# Side-chain changes in a minibinder against a hydrogenase maturation protease

The target is a hydrogenase maturation protease from Chloroflexota.

Target sequence: MLRLCNPYVAGPDASGGDDLRGRRQHDRAPETVMKTLVLGLGNPILSDDGVGVRVAEAVRASLPPDVPIDVCELSVGGLRLMEHMLGYERVILIDAVQPGDAEPGTFRRLSYAELACLGPTQHMTCTHDTSLVTALEMAQRMALPVPREIIVYAIGVQDVESFGEDLTPAVARALPRILEAVLQELNISTQKEETHGLT

Starting binder: SSSRLERIEEVMEELDRIFKKIIEILKERGASDKTLDRIREIQEALEDLFDEYKEEVEDNDDDDEEFDVKEFFQEFMEKFFQ

Co-folded model of the target and the binder:
């Protein structure tokens, strides 16, 4: 009864086991390759509500080839967001906080435990509502193939109502720092020595 | 109005897509028939609870309450986990 099923099957674009044999390769799952999903959330035509999308685009442009990291931009939430997470072992969500709840251009890294206690951040879409947290908790208790690690980068923003593709100045100025933090989470070297301590 | 029933049906459709994808992933990973049958049993139990909620809406003309997805999943987890 120990191995009733094997939920780990290597994806075709996963590179962890073959050509990138660094120390950061997992020491397990000989028949599978761990996959990470980076999700940029929000609406890119509503000013700062596009910040998650903009960070995801920058992450995608910064990835070396042959890493087991997929990047998507979405403007959906709730159970539709959960559908996109299926089959990944780690998911990194990048989303705006409701204006007024955090200073524009700041960001906070939330673990799944913190997300479950405080609820997700959300804005113009139904992303990070309590239905997602509850559904993920249910799925984990039932051993369904949902991610074991979910990390949220919650970004303080100023304007999520104006039509436009431009970020407000404070949010736009923060993009490089947010990108660096996400790339560090992914263990992707960036050439800059700027690291964020425990902030 | 029928917005509460529409919301219930939207959630049911979303879960149907989720379970189809779960089954597809597990098949690709070589899951046993026993594992796949358990997943279908979970899906069926969820559908049974949805049917109860839909019957309550149709029998009770209280249009003011929205369908609470969080409460639905919490009730399911209580029943399923004992």
């Amino acid at each position: 009864m120990l191995r009733l099923c094997n939920p780990y099957v290597a994806g075709p674009d996963a590179s962890g086991g073959d050509d990138l044999r660094g120390r950061r390769q997992h020491d397990r799952a000989p028949e599978t390759v761990m996959k990470t999903l980076v999700l940029g959330l929000g609406n890119p035509i509503l000013s700062d509500d596009g910040v998650g999308v903009r960070v995801a685009e920058a992450v995608r442009a910064s990835l070396p080839p042959d890493v087991p990291i997929d990047v998507c931009e979405l403007s959906v939430g709730g159970l539709r967001l959960m559908e996109h997470m299926l089959g990944y072992e780690r998911v990194i969500l990048i989303d705006a906080v409701q204006p007024g709840d955090a200073e524009p251009g700041t960001f906070r890294r939330l673990s799944y435990a913190e997300l479950a206690c405080l609820g997700p951040t959300q804005h113009m879409t139904c992303t990070h509502d309590t239905s997602l947290v509850t559904a993920l908790e249910m799925a984990q208790r039932m051993a369904l193939p949902v991610p074991r690690e979910i990390i949220v980068y919650a970004i303080g923003v100023q304007d999520v109502e104006s039509f436009g593709e431009d970020l407000t100045p404070a949010v736009a100025r923060a993009l490089p720092r947010i990108l660096e933090a996400v790339l560090q989470e992914l263990n992707i070297s960036t050439q800059k020595e700027e690291t964020h301590g425990l902030t | 109005s029928s917005s509460r029933l529409e919301r219930i049906e939207e959630v049911m459709e979303e879960l149907d897509r989720i379970f189809k994808k779960i089954i597809e992933i597990l098949k690709e990973r070589g899951a046993s028939d026993k594992t796949l049958d358990r997943i279908r049993e979970i899906q069926e139990a969820l559908e049974d609870l949805f049917d109860e909620y839909k019957e309550e809406v149709e029998d009770n003309d209280d249009d003011d309450e929205e369908f609470d997805v969080k409460e639905f999943f919490q009730e399911f987890m209580e029943k399923f986990f004992q």

All structures and binding effects are computational predictions, with no experimental measurement behind them.

## Round 1

The binder receives L26->F in helix 1, where leucine grazes target P145, and F80->Y in helix 3, where phenylalanine rests on target M142. The result is a far poorer predicted binder, and the starting design remains the parent sequence. F26 reaches target L144 and P145, and Y80 keeps M142, but the binder shifts, separating its I18 from target M82. Neither mutation can be blamed individually.

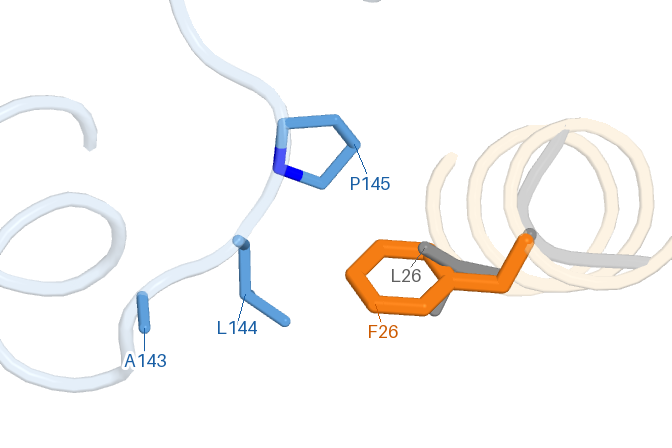
L26->F near target A143, L144 and P145, with the old side chain gray, the new one orange and target residues blue. In every panel, a dashed line is a polar contact in that particular model; the text counts only contacts that most of the models share.

## Round 2

K70->E replaces a helix 3 lysine that only brushes target T130 and T134. Predicted affinity rises, and the mutation is kept. In a shifted pose, E70 hydrogen-bonds to target T130, S131 and T134. This small, hydroxyl-rich patch may accommodate a shorter side chain more readily than a long, positive lysine.

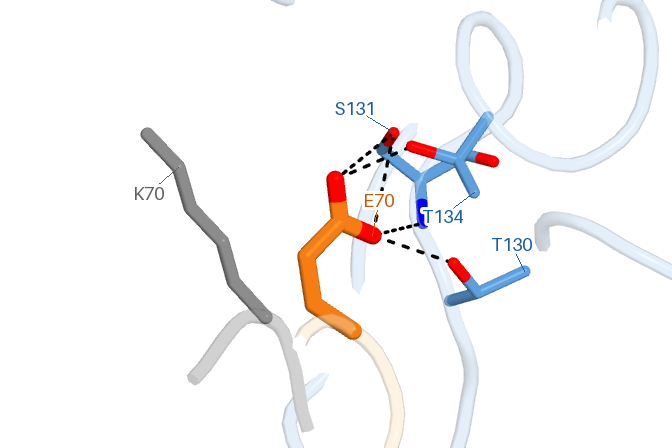
K70->E with target T130, S131 and T134.

## Round 3

E10->D shortens a helix 1 residue that has no lasting contact with the target. Predicted binding is essentially unchanged, so the parent sequence stays. Aspartate preserves the charge and likewise finds no partner.

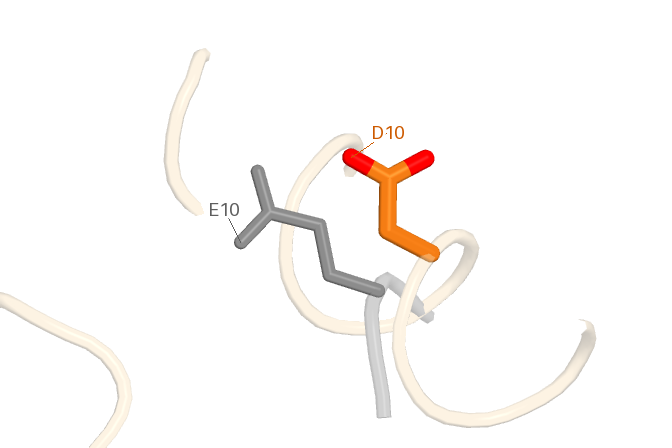
E10->D, with no target residue close enough to draw.

## Round 4

M77->F and F81->E alter helix 3, where methionine lies against target E137 and M138, and phenylalanine against target R141. The pair is predicted to impair binding severely and is discarded. F77 meets target M138, R141 and M142, and E81 forms a salt bridge with R141, yet the binder moves and its F19 leaves target M142. The new ion pair may be poor compensation for disturbed nonpolar packing.

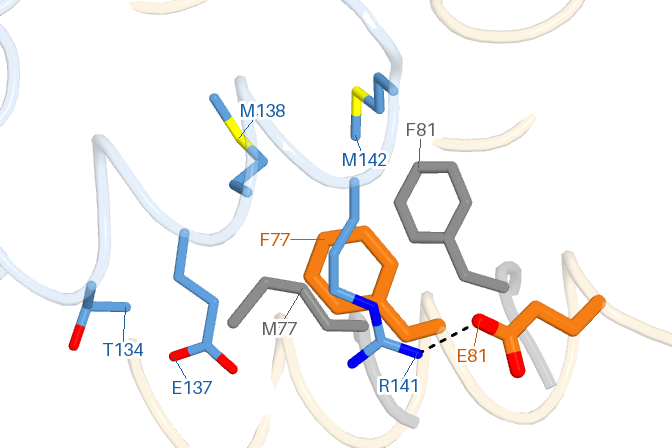
M77->F and F81->E with target E137, M138, R141 and M142.

## Round 5

M77->K changes only the binder methionine beside target E137 and M138. Predicted affinity falls sharply, and M77 is retained. The variant cannot be placed reliably on the target. Although lysine could in principle pair with E137, the site probably needs a flexible, uncharged side chain against M138.

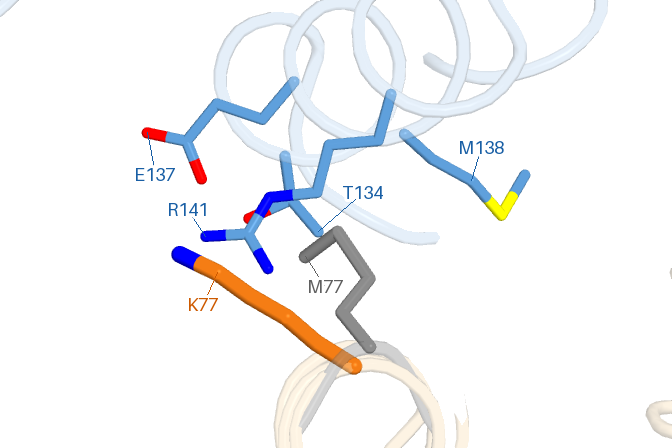
M77->K laid onto the earlier pose, with target T134, E137, M138 and R141.

## Round 6

This round combines I22->S, L26->Y and F80->Y. In the parent sequence, I22 and L26 of helix 1 both touch target L144, while F80 no longer holds a contact. The variant is a better predicted binder, and all three mutations carry forward.

S22 lies against target P145. Y26 covers target L144 and P145 and hydrogen-bonds to the backbone of A143, while Y80 stays unengaged. As the pose shifts, binder R17 regains a salt bridge to target E83, and binder I18 returns to target M82. Compared with round 1, tyrosine adds a hydroxyl and serine may make room for the ring, although their contributions are not separated.

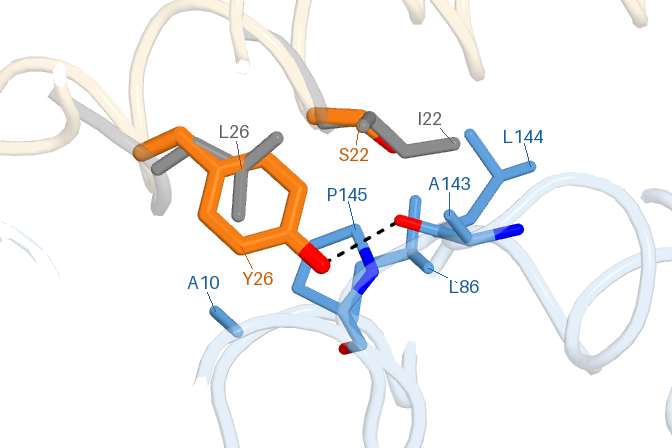
L26->Y and I22->S with target L86, A143, L144 and P145.

## Round 7

I42->M and L46->I modify two helix 2 residues that both contact target M142. Together they are expected to enhance affinity, and they join the parent sequence. M42 stays on M142, whereas I46 now meets target M138. Spreading nonpolar contact across both methionines plausibly gives a closer fit.

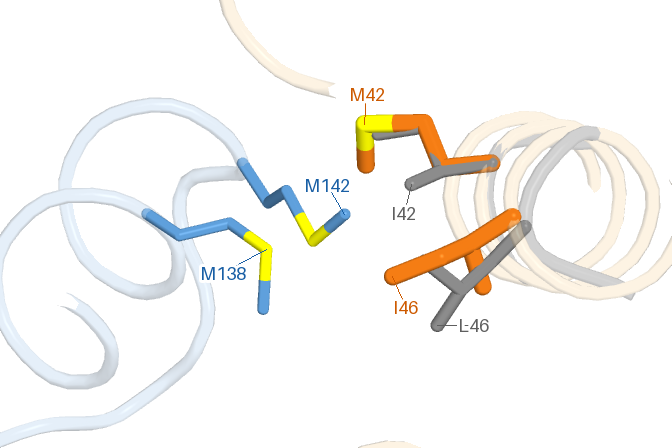
L46->I and I42->M with target M138 and M142.

## Round 8

The mutations are K21->N, S22->H and I46->F. Beforehand, K21 hydrogen-bonds to the backbone of target E83 and leans on L86, S22 touches target P145, and I46 touches target M138. This design is greatly inferior by the score and is dropped. The binder adopts a different pose: N21 is disengaged, H22 lies against target V133, T134 and E137, and F46 remains on M138. Added bulk or the loss of lysine's reach could each upset the earlier arrangement.

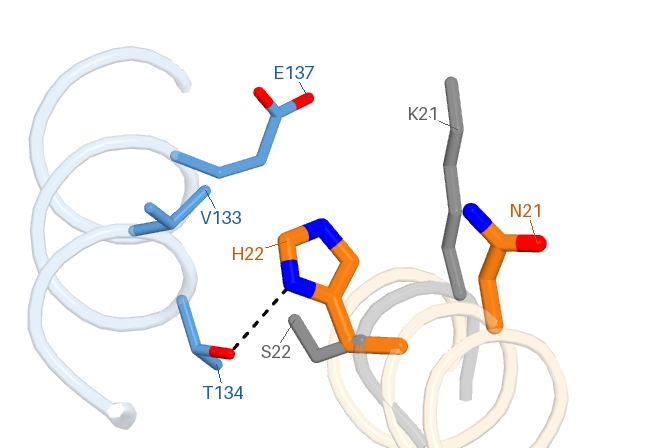
S22->H and K21->N with target V133, T134 and E137.

## Round 9

In helix 1, L15->F replaces a leucine on target L79, and R29->L removes an arginine hydrogen-bonded to the backbone of target G87. The combination is expected to reduce affinity and is not kept. F15 touches target L79 and M138, but L29 makes no stable contact, and binder E14 loses its packing against target R80. Crowding by the ring or the missing hydrogen bond might be responsible.

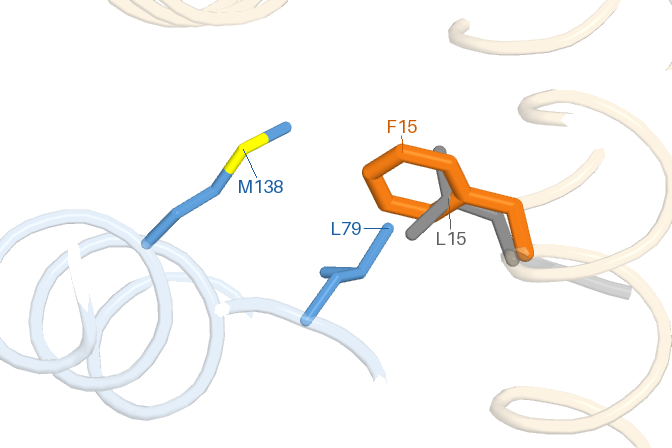
L15->F with target L79 and M138.

## Round 10

I18->M and F19->W act on the middle of helix 1, where isoleucine contacts target L79, M82, E83 and L86, and phenylalanine contacts target M142 and L144. Predicted affinity falls steeply, leaving the parent sequence in place. M18 retains only E83 and L86. W19 keeps phenylalanine's partners, but the pose shifts and helix 2 loses contacts with target L144 and M138. These nonpolar sites appear sensitive to side-chain shape.

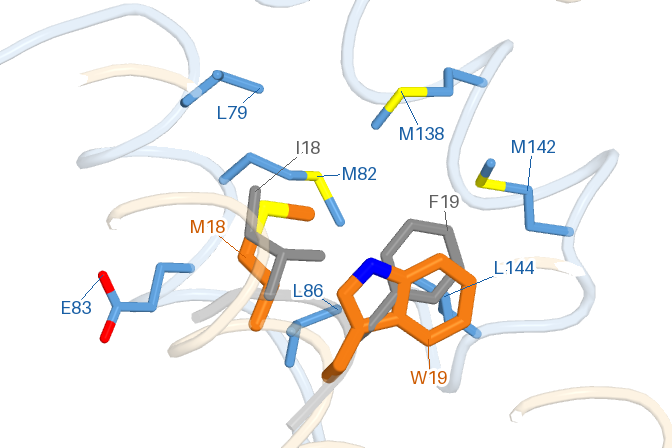
I18->M and F19->W with target L79, M82, E83, L86, M142 and L144.

## Round 11

E70->D shortens the binder glutamate that hydrogen-bonds to target T130 and T134. The score hardly moves, and E70 stays. Aspartate keeps the bond to T134 alone, suggesting that the one to T130 is dispensable.

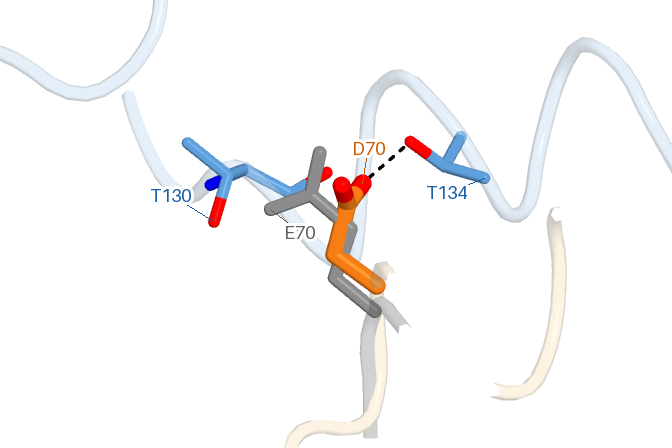
E70->D with target T130 and T134.

## Round 12

At the binder's C-terminus, F81->L replaces a ring lying on target R141 and M142, and Q82->N changes an unengaged residue. The variant is a comparable predicted binder and is not adopted. L81 keeps both partners and N82 gains none, so aromaticity seems unnecessary at position 81.

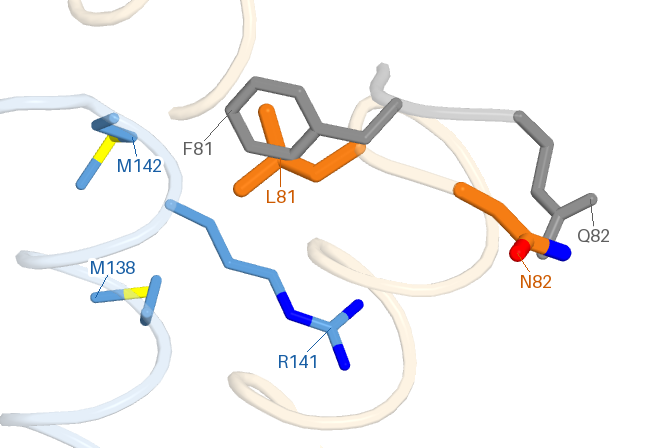
F81->L and Q82->N with target M138, R141 and M142.

## Round 13

L49->E and D51->Q in helix 2 accompany Q82->N, all at positions without persistent target contact. No appreciable change in affinity is predicted, and the parent sequence stands. The replacements also stay clear of the target, which probably explains their tolerance.

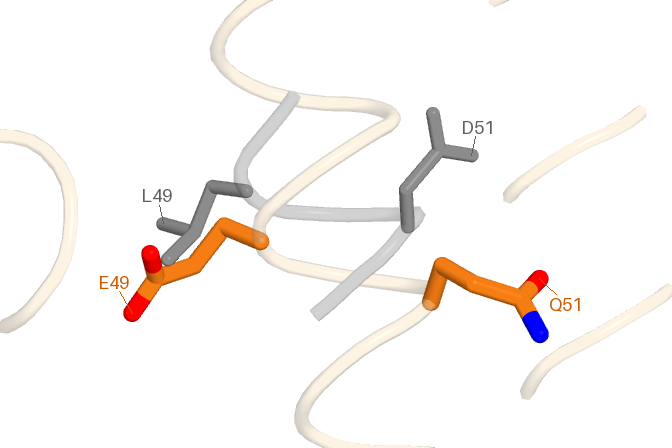
L49->E and D51->Q, with no target residue near enough to show.

## Round 14

F76->M removes a helix 3 ring that spans target M138 and M142. The mutation is predicted to impair binding and is rejected. M76 reaches only M138, while binder I46 switches from M138 to M142 and binder I39 leaves target L144. The broad ring likely both covers the methionines and supports neighboring side chains.

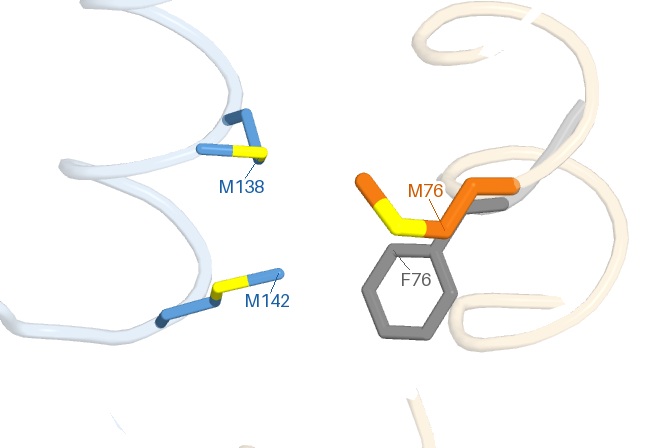
F76->M with target M138 and M142.

## Round 15

R29->Y and E70->P replace binder residues that hydrogen-bond to the target, at the G87 backbone and at T130 and T134, respectively. Predicted affinity stays about level, and neither is kept. Y29 merely skims target Y8 and G87, while P70 nestles against target T130, S131 and T134. The lost hydrogen bonds thus seem inessential, and the gain in round 2 may owe more to removing lysine or fitting the patch closely.

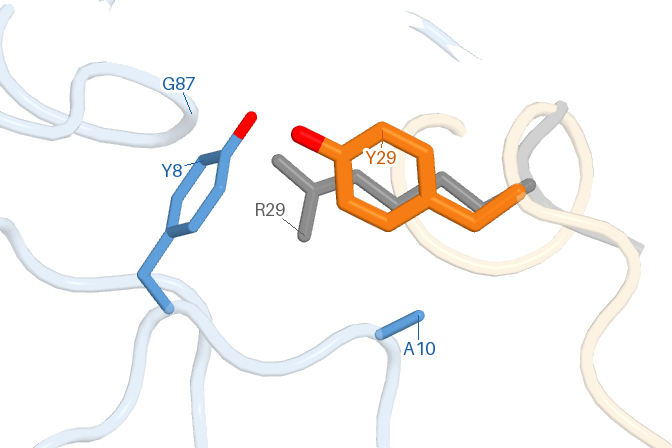
R29->Y with target Y8, A10 and G87.

## The final design and what the target favors

The best design comes from round 7 and carries I22->S, L26->Y, I42->M, L46->I, K70->E and F80->Y. It is a far better predicted binder than the starting design, with a confidently modelled interface.

Final binder: SSSRLERIEEVMEELDRIFKKSIEIYKERGASDKTLDRIREMQEAIEDLFDEYKEEVEDNDDDDEEFDVEEFFQEFMEKYFQ

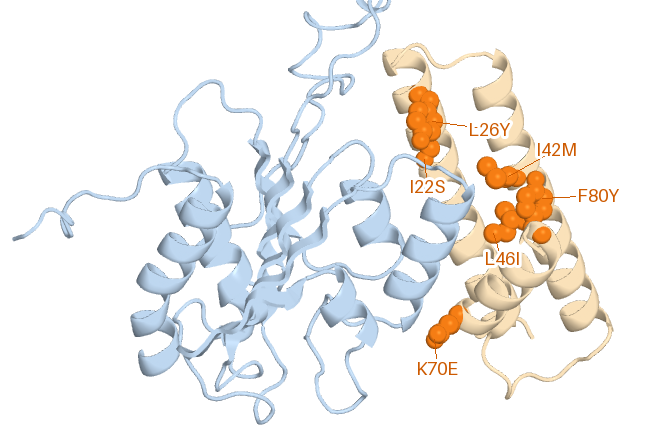
The final complex, with the target pale blue, the binder pale orange and side chains that differ from the start as orange spheres.

The predictions favor well-fitted nonpolar side chains around target M138 and M142, supplied by binder F19, M42, I46, F73, F76 and M77. Position 76 prefers phenylalanine to methionine, whereas 81 accepts leucine. Binder L15 and I18 cover target L79, with I18 extending to M82 and L86.

At the edges, the favored design pairs a small residue at 22 with tyrosine at 26 against the target's A143 to P145 loop. Binder E14 and R17 form salt bridges to target R80 and E83, and binder K21 reaches the E83 backbone. Position 70 accommodates glutamate, aspartate or, alongside R29->Y, proline.

The predictions argue against lysine at 70 or 77. Larger rings at binder positions 15, 19, 46 and 77 also warrant caution, although each appears only in combination with other mutations. A new contact offers little predicted benefit when the surrounding packing is lost.